# Reshaping a minibinder for a thioesterase domain-containing protein

Our target was a thioesterase domain-containing protein.

Target sequence: MESIRDYGQYKQENWKMNEKTYGNENYVPSMRLSGVCDSLGVTGKKFGDGECAVTCKISENHLNAGGVAHGGLHSTMLDSALGGALVSLIKKEEWCATAQLDISFLNAAYVGDFLVAEGKVLRRGRNLAHCDGVLSNQDGKIIATAKGTWAIWESKPSSMK

Starting binder sequence: MTKLEQYQQQIREAAAEAKDAEEFNDMAFPIVMEAIPELSEDELEQIDALLTEEREAVRRRAQ

Computed backbone of the complex, before any changes:
Amino acid sequence: MESIRDYGQYKQENWKMNEKTYGNENYVPSMRLSGVCDSLGVTGKKFGDGECAVTCKISENHLNAGGVAHGGLHSTMLDSALGGALVSLIKKEEWCATAQLDISFLNAAYVGDFLVAEGKVLRRGRNLAHCDGVLSNQDGKIIATAKGTWAIWESKPSSMK
Amino acid sequence: MTKLEQYQQQIREAAAEAKDAEEFNDMAFPIVMEAIPELSEDELEQIDALLTEEREAVRRRAQ
Repeated sequence: MESIRDYGQYKQENWKMNEKTYGNENYVPSMRLSGVCDSLGVTGKKFGDGECAVTCKISENHLNAGGVAHGGLHSTMLDSALGGALVSLIKKEEWCATAQLDISFLNAAYVGDFLVAEGKVLRRGRNLAHCDGVLSNQDGKIIATAKGTWAIWESKPSSMK
Repeated sequence: MTKLEQYQQQIREAAAEAKDAEEFNDMAFPIVMEAIPELSEDELEQIDALLTEEREAVRRRAQ
């Protein structure tokens, strides 16, 4: 059983949430600014060099009607990890958005499970990026997998301001 | 026309209409977001190249 101290030390050493640039000097990441992540208790674990990981401990508030972790939680974690991986490679002024996210839900997760979503950029063009990732539990069991495509823009479009 | 050709035409039309790169980017954004789930990876590579080319042409024209 992993101790709370070991997890906390890892998190602090690898992340400075809501502080200056992680892995990209022109970027100021904010992994917990997402209201949905805050509401679900999804927090950052790793960020930089085209990779990102987020974590969540499953509680009663994450369950679907069938008593297992909701697919929406998995989707939020994977979108955050894959999108975060891309964010670690783009400039501060650049904007990116999820255009397509395909998720395969492979195994159930239960109250008390500790989930990690790990995302990476597979290929980045100038305007588009392809990312994939995996959601796993504390035993290394694959809960879900994802792949997706992101759009990259030089700055936030005026229509979205 | 194929879907790829339809999106390429929309991007070219946006570039012809846009007065600068910022306006082009604003016009192209919804086109690209709609295109991504409709096209293959090879087709999206062509879209990526076209966006870059057209944005630069608009930028040069606006100077």

Every structure and binding outcome here was computed, and none was measured in an assay.

## Round 1

We began with binder changes R55→K and R59→F, which were predicted to bind worse than the starting design, our baseline. (The binder ends at residue 63, so higher numbers belong to the target.) On helix 3, K55 kept the hydrogen bond to N127, reached W153 and paired with E154, but uncharged F59 gave up its predecessor's salt bridge to E154. That loss may have outweighed the gains.

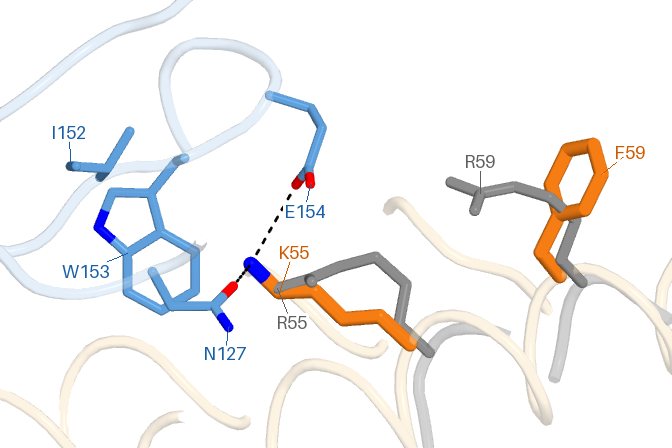
Here are R55→K and R59→F near N127, W153 and E154, with old side chains gray, new ones orange and target residues blue. Throughout, dashed lines are the polar contacts of just the one model drawn; the text counts only contacts that most of the models share.

## Round 2

With E22→V and V32→K on helix 2, computed binding went down sharply. E22 had only grazed S158, whereas V32 had rested against W153. No reliable pose emerged, so we could only suspect that a charge was unwelcome beside that aromatic ring.

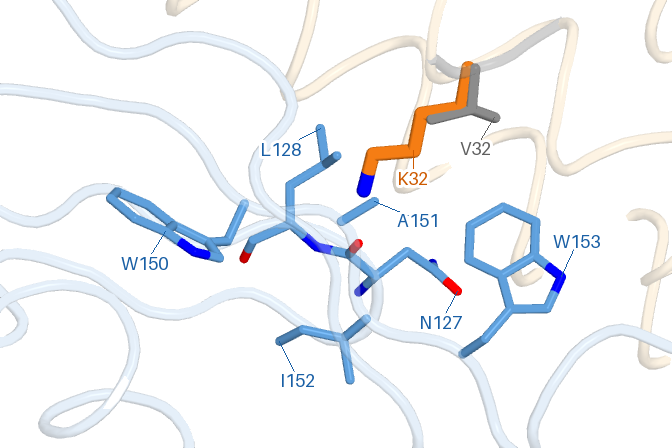
V32→K is overlaid on the earlier pose, near target L128, A151 and W153.

## Round 3

D26→N and V32→L were predicted to bind far better. N26 kept the hydrogen bond to the S158 backbone but lost the one to its side chain. The longer L32 reached beyond W153 to N127 and A151, while the binder's F29 picked up W95 and A151. Fuller hydrophobic packing plausibly helped, though neither change was tested alone. Both entered the baseline.

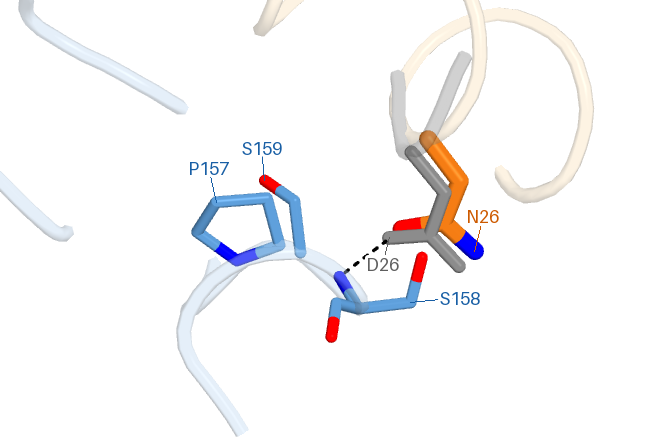
D26→N appears beside target P157, S158 and S159.

## Round 4

Next came N26→Y, A28→V, E41→S and L51→Y, and predicted affinity fell steeply. A28 and L51 had both touched W153, N26 had bonded to S158, and E41 had paired with R123. Larger side chains may have crowded W153, but the variant could not be placed with confidence.

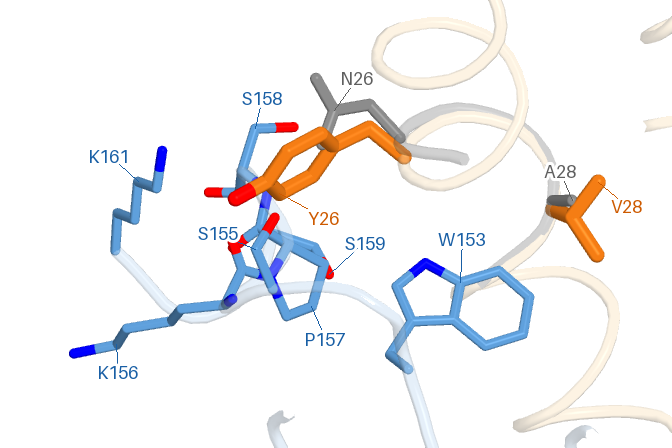
N26→Y and A28→V are superimposed on the earlier pose, near target W153, P157 and S158.

## Round 5

I36→L, E41→R, D48→E and R55→K were predicted to destabilize the complex greatly. D48 had hydrogen-bonded to the target's loop at R126 and N127. Lengthening it may have spoiled that fit, and R41 may have repelled R123, although there was no trustworthy pose to check.

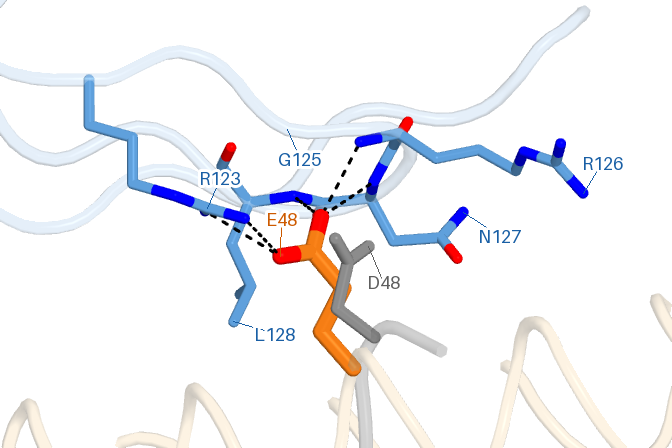
D48→E is shown with target G125, R126, N127 and L128.

## Round 6

After N25→G and T52→Y, computed binding dropped a long way. Glycine kept the backbone hydrogen bond to W153 but had no side chain to lie against the ring or bond to E154. Y52 traded a hydrogen bond to N127 for contact with R126. Either polar loss could have mattered.

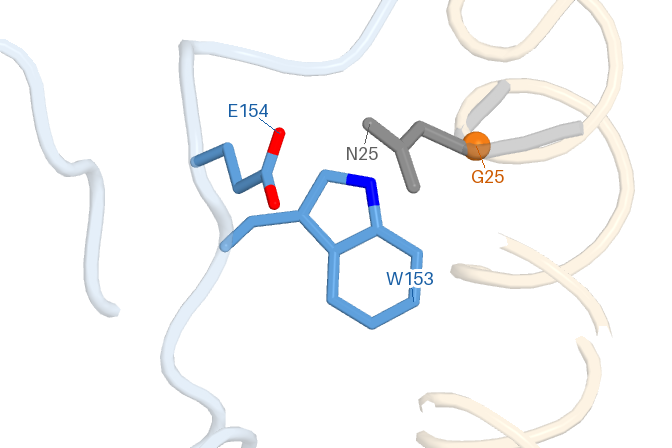
N25→G sits beside target W153 and E154.

## Round 7

The combination of N26→E, F29→Y, P37→Q and D48→E was predicted to bind much worse. New hydrogen bonds reached S158, W95, A99 and L128, respectively, yet Y29 lost A151 and M160, and the binder's T52 let go of N127. Added polar contacts apparently could not make up for the disturbed fit.

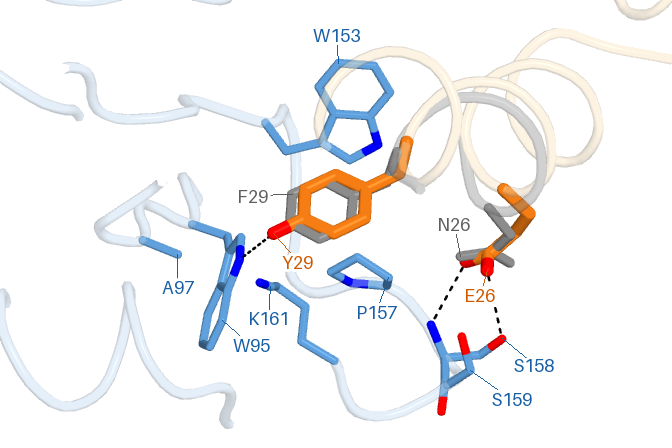
F29→Y and N26→E appear with target W95, W153, P157 and S158.

## Round 8

Predicted affinity fell heavily with F29→W and E41→L. The larger ring reached A97 but no longer met M160. L41 stayed against H130, without the charge to pair with R123. We could not separate these effects.

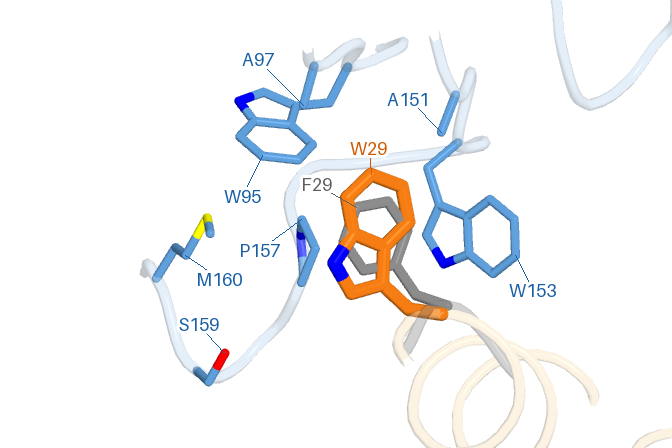
F29→W is drawn among target W95, A97, W153 and M160.

## Round 9

F29→Y, M33→V, I36→V and R55→Y sent computed binding far down. Y29 retained only A151 and W153, the shorter V33 left A99, and Y55 bonded to E154 instead of N127. Although V36 added Q100, the binder's N25 lost its hold on W153 and E154, suggesting that helix 2 had shifted.

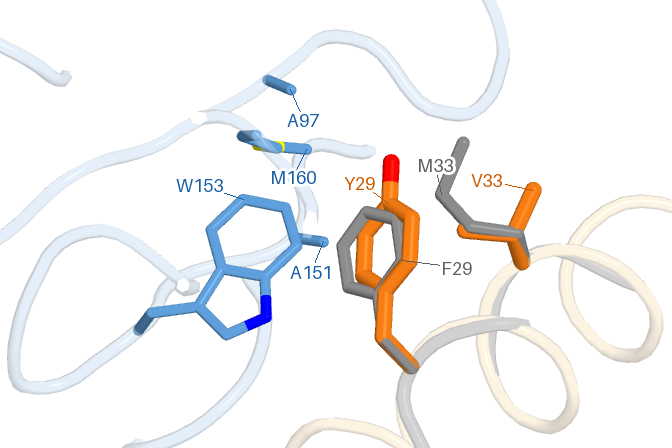
F29→Y and M33→V are shown near target A97, A151, W153 and M160, with the old binder laid onto the new pose.

## Round 10

With T2→S, N26→D, E41→S and E45→W, predicted affinity rose. Both glutamates gave up salt bridges to R123. In exchange, W45 spread across R123, R124, G125, L128 and H130, and the small S41 hydrogen-bonded to H130. D26 regained its bond to the S158 side chain, while S2, in a loop, made no lasting contact.

A broad ring may have suited this stretch of target better than charge pairing did, but no change was isolated. All four joined L32 in the new baseline.

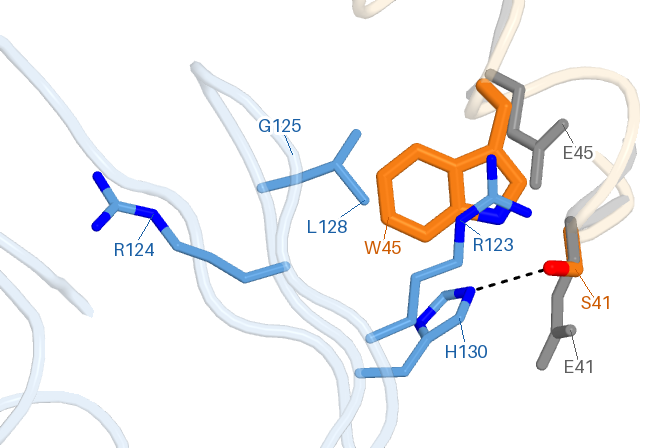
E45→W and E41→S face target R123, R124, G125, L128 and H130.

## Round 11

A28→V, L32→I, L51→M and R59→P were predicted to bind far worse. V28 scarcely reached W153, M51 lost it, and I32 lost N127 and A151, suggesting that shape mattered as well as hydrophobicity. Proline removed the salt bridge to E154 and may also have distorted helix 3.

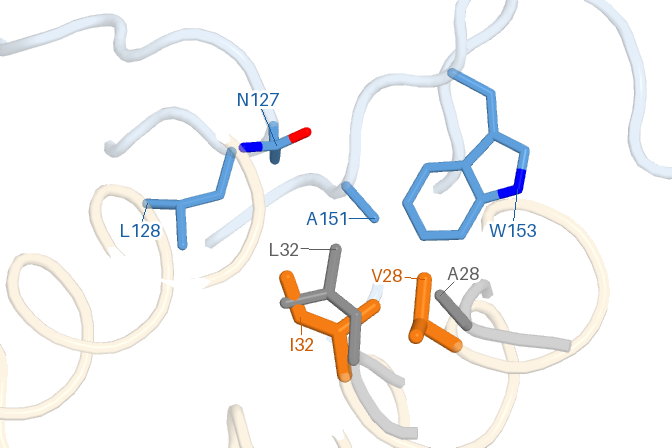
L32→I and A28→V appear near target N127, A151 and W153.

## Round 12

Computed binding went down markedly with N25→R, F29→Y, S41→H and L51→N. R25 bonded to S155 instead of E154, Y29 lost P157, H41 lost the hydrogen bond to H130, and polar N51 left W153. The binder's A28 also left that ring, so looser packing around it was a plausible cause.

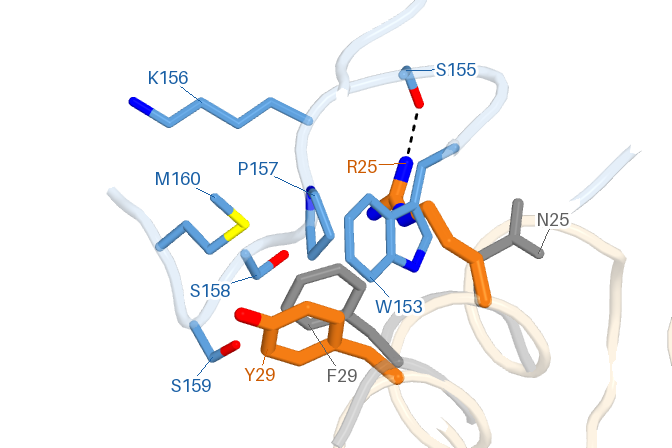
F29→Y and N25→R are drawn with target W153, S155, P157 and M160.

## Round 13

N25→F, F29→R, D48→H and R55→T were predicted to destabilize the complex severely. F25 could not hydrogen-bond to E154, R29 lost M160, and T55 made no steady contact. H48 still bonded to the loop backbone, but its other bonds to N127 vanished, perhaps loosening the hold of helix 3.

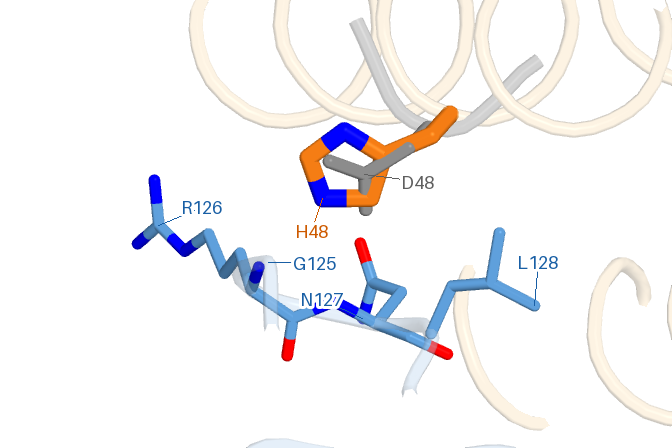
D48→H lies beside target G125, R126, N127 and L128.

## Round 14

For P37→L and R55→W, predicted affinity fell a great deal. Position 37 only brushed Q100, before and after. W55 leaned on R126 and E154 but lost the hydrogen bond to N127, as did the backbone of D48. Removing a positive charge near R126 apparently did not compensate.

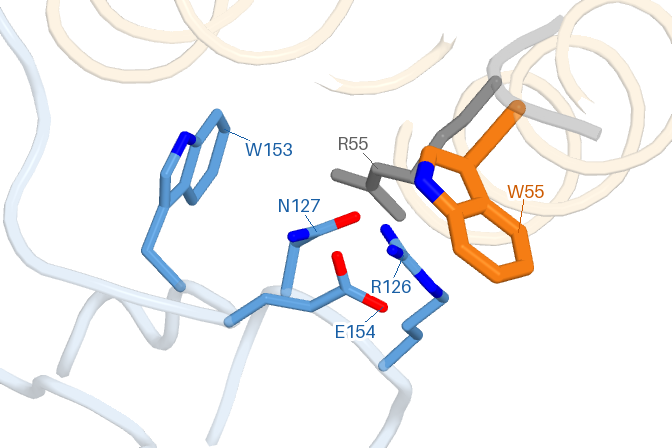
R55→W is shown among target R126, N127, W153 and E154.

## Round 15

The pair A28→I and D48→E was predicted to bind much worse. The bulkier I28 hardly met W153, and the binder's L51 lost that ring too. E48 preserved much of the loop bonding, though not the bond from its own backbone to N127. These modest differences did not fully explain so large a drop.

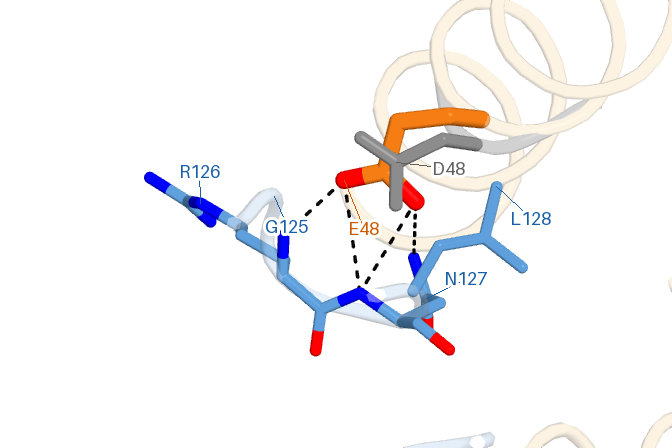
D48→E appears against target G125, R126, N127 and L128.

## Round 16

L32→Y and L44→F drove computed binding sharply down. Y32 kept leucine's partners, added L128 and bonded to the N127 backbone, while F44 settled against L128. Apart from S41 losing its bond to H130, the contacts offered little explanation, though the rings may have been too bulky.

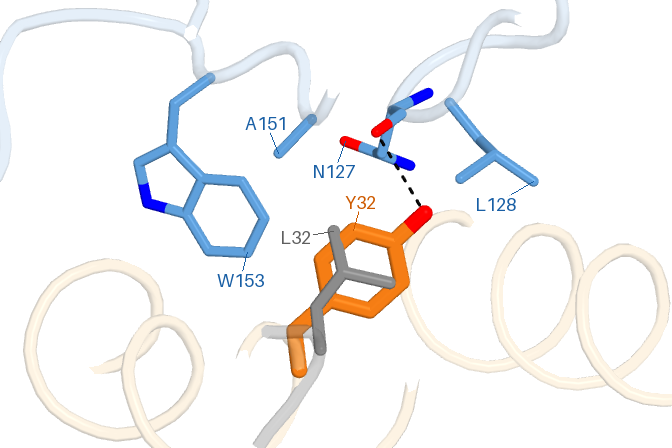
L32→Y is drawn with target N127, L128, A151 and W153.

## Round 17

With D48→F and R59→Y, the design was predicted to bind far worse. It had no dependable pose, but chemistry offered a possible reason: phenylalanine lacked the carboxylate that had bonded to R126 and N127, and tyrosine lacked the charge that had paired with E154.

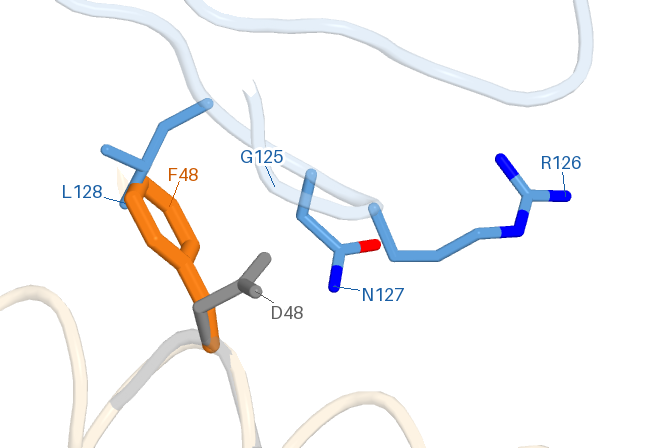
D48→F is overlaid on the earlier pose, beside target G125, R126, N127 and L128.

## Round 18

L32→T and R59→E brought a steep fall in predicted affinity. Where leucine had packed against N127, A151 and W153, the smaller, polar T32 only skimmed the surface. E59 put a negative charge beside E154, probably turning attraction into repulsion.

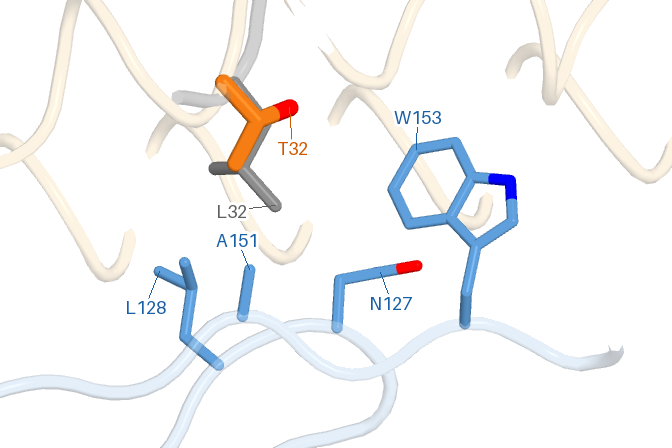
L32→T sits near target N127, L128, A151 and W153.

## What the predictions favored

The best design came from round 10 and was predicted to bind far better than the start. It carried T2→S, V32→L, E41→S and E45→W, with position 26 back at aspartate.

Final binder sequence: MSKLEQYQQQIREAAAEAKDAEEFNDMAFPILMEAIPELSSDELWQIDALLTEEREAVRRRAQ

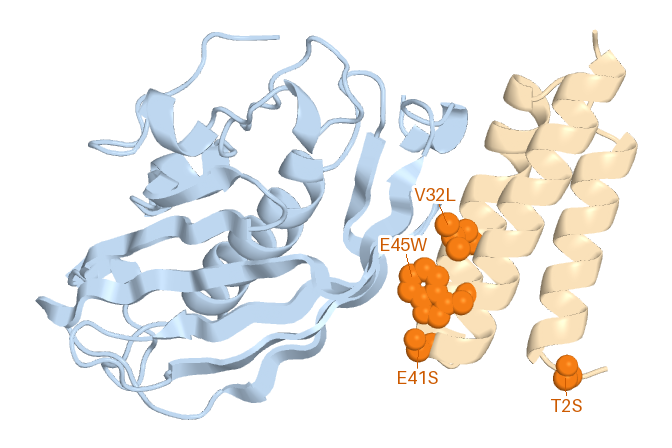
The whole final complex shows the target in pale blue and the binder in pale orange, with side chains that differ from the start as orange spheres.

So what did this target want? Changes always came in groups, so our reading of each position was an inference. The predictions favored close hydrophobic packing around the target's W153, from a small A28, an aromatic F29 and leucines at 32 and 51, with M33 and I36 covering A99. Alongside them, the short polar N25 and D26 bonded to E154 and S158.

On helix 3, they favored a small hydroxyl at 41 and a broad ring at 45 near H130, aspartate at 48 against the R126–N127 loop, hydrogen-bonding side chains at 52 and 55 for N127, and a positive charge at 59 for E154. They argued against replacing N25, F29 or D48, enlarging A28, removing the charge at 59, or putting a charged, polar or aromatic side chain at 32.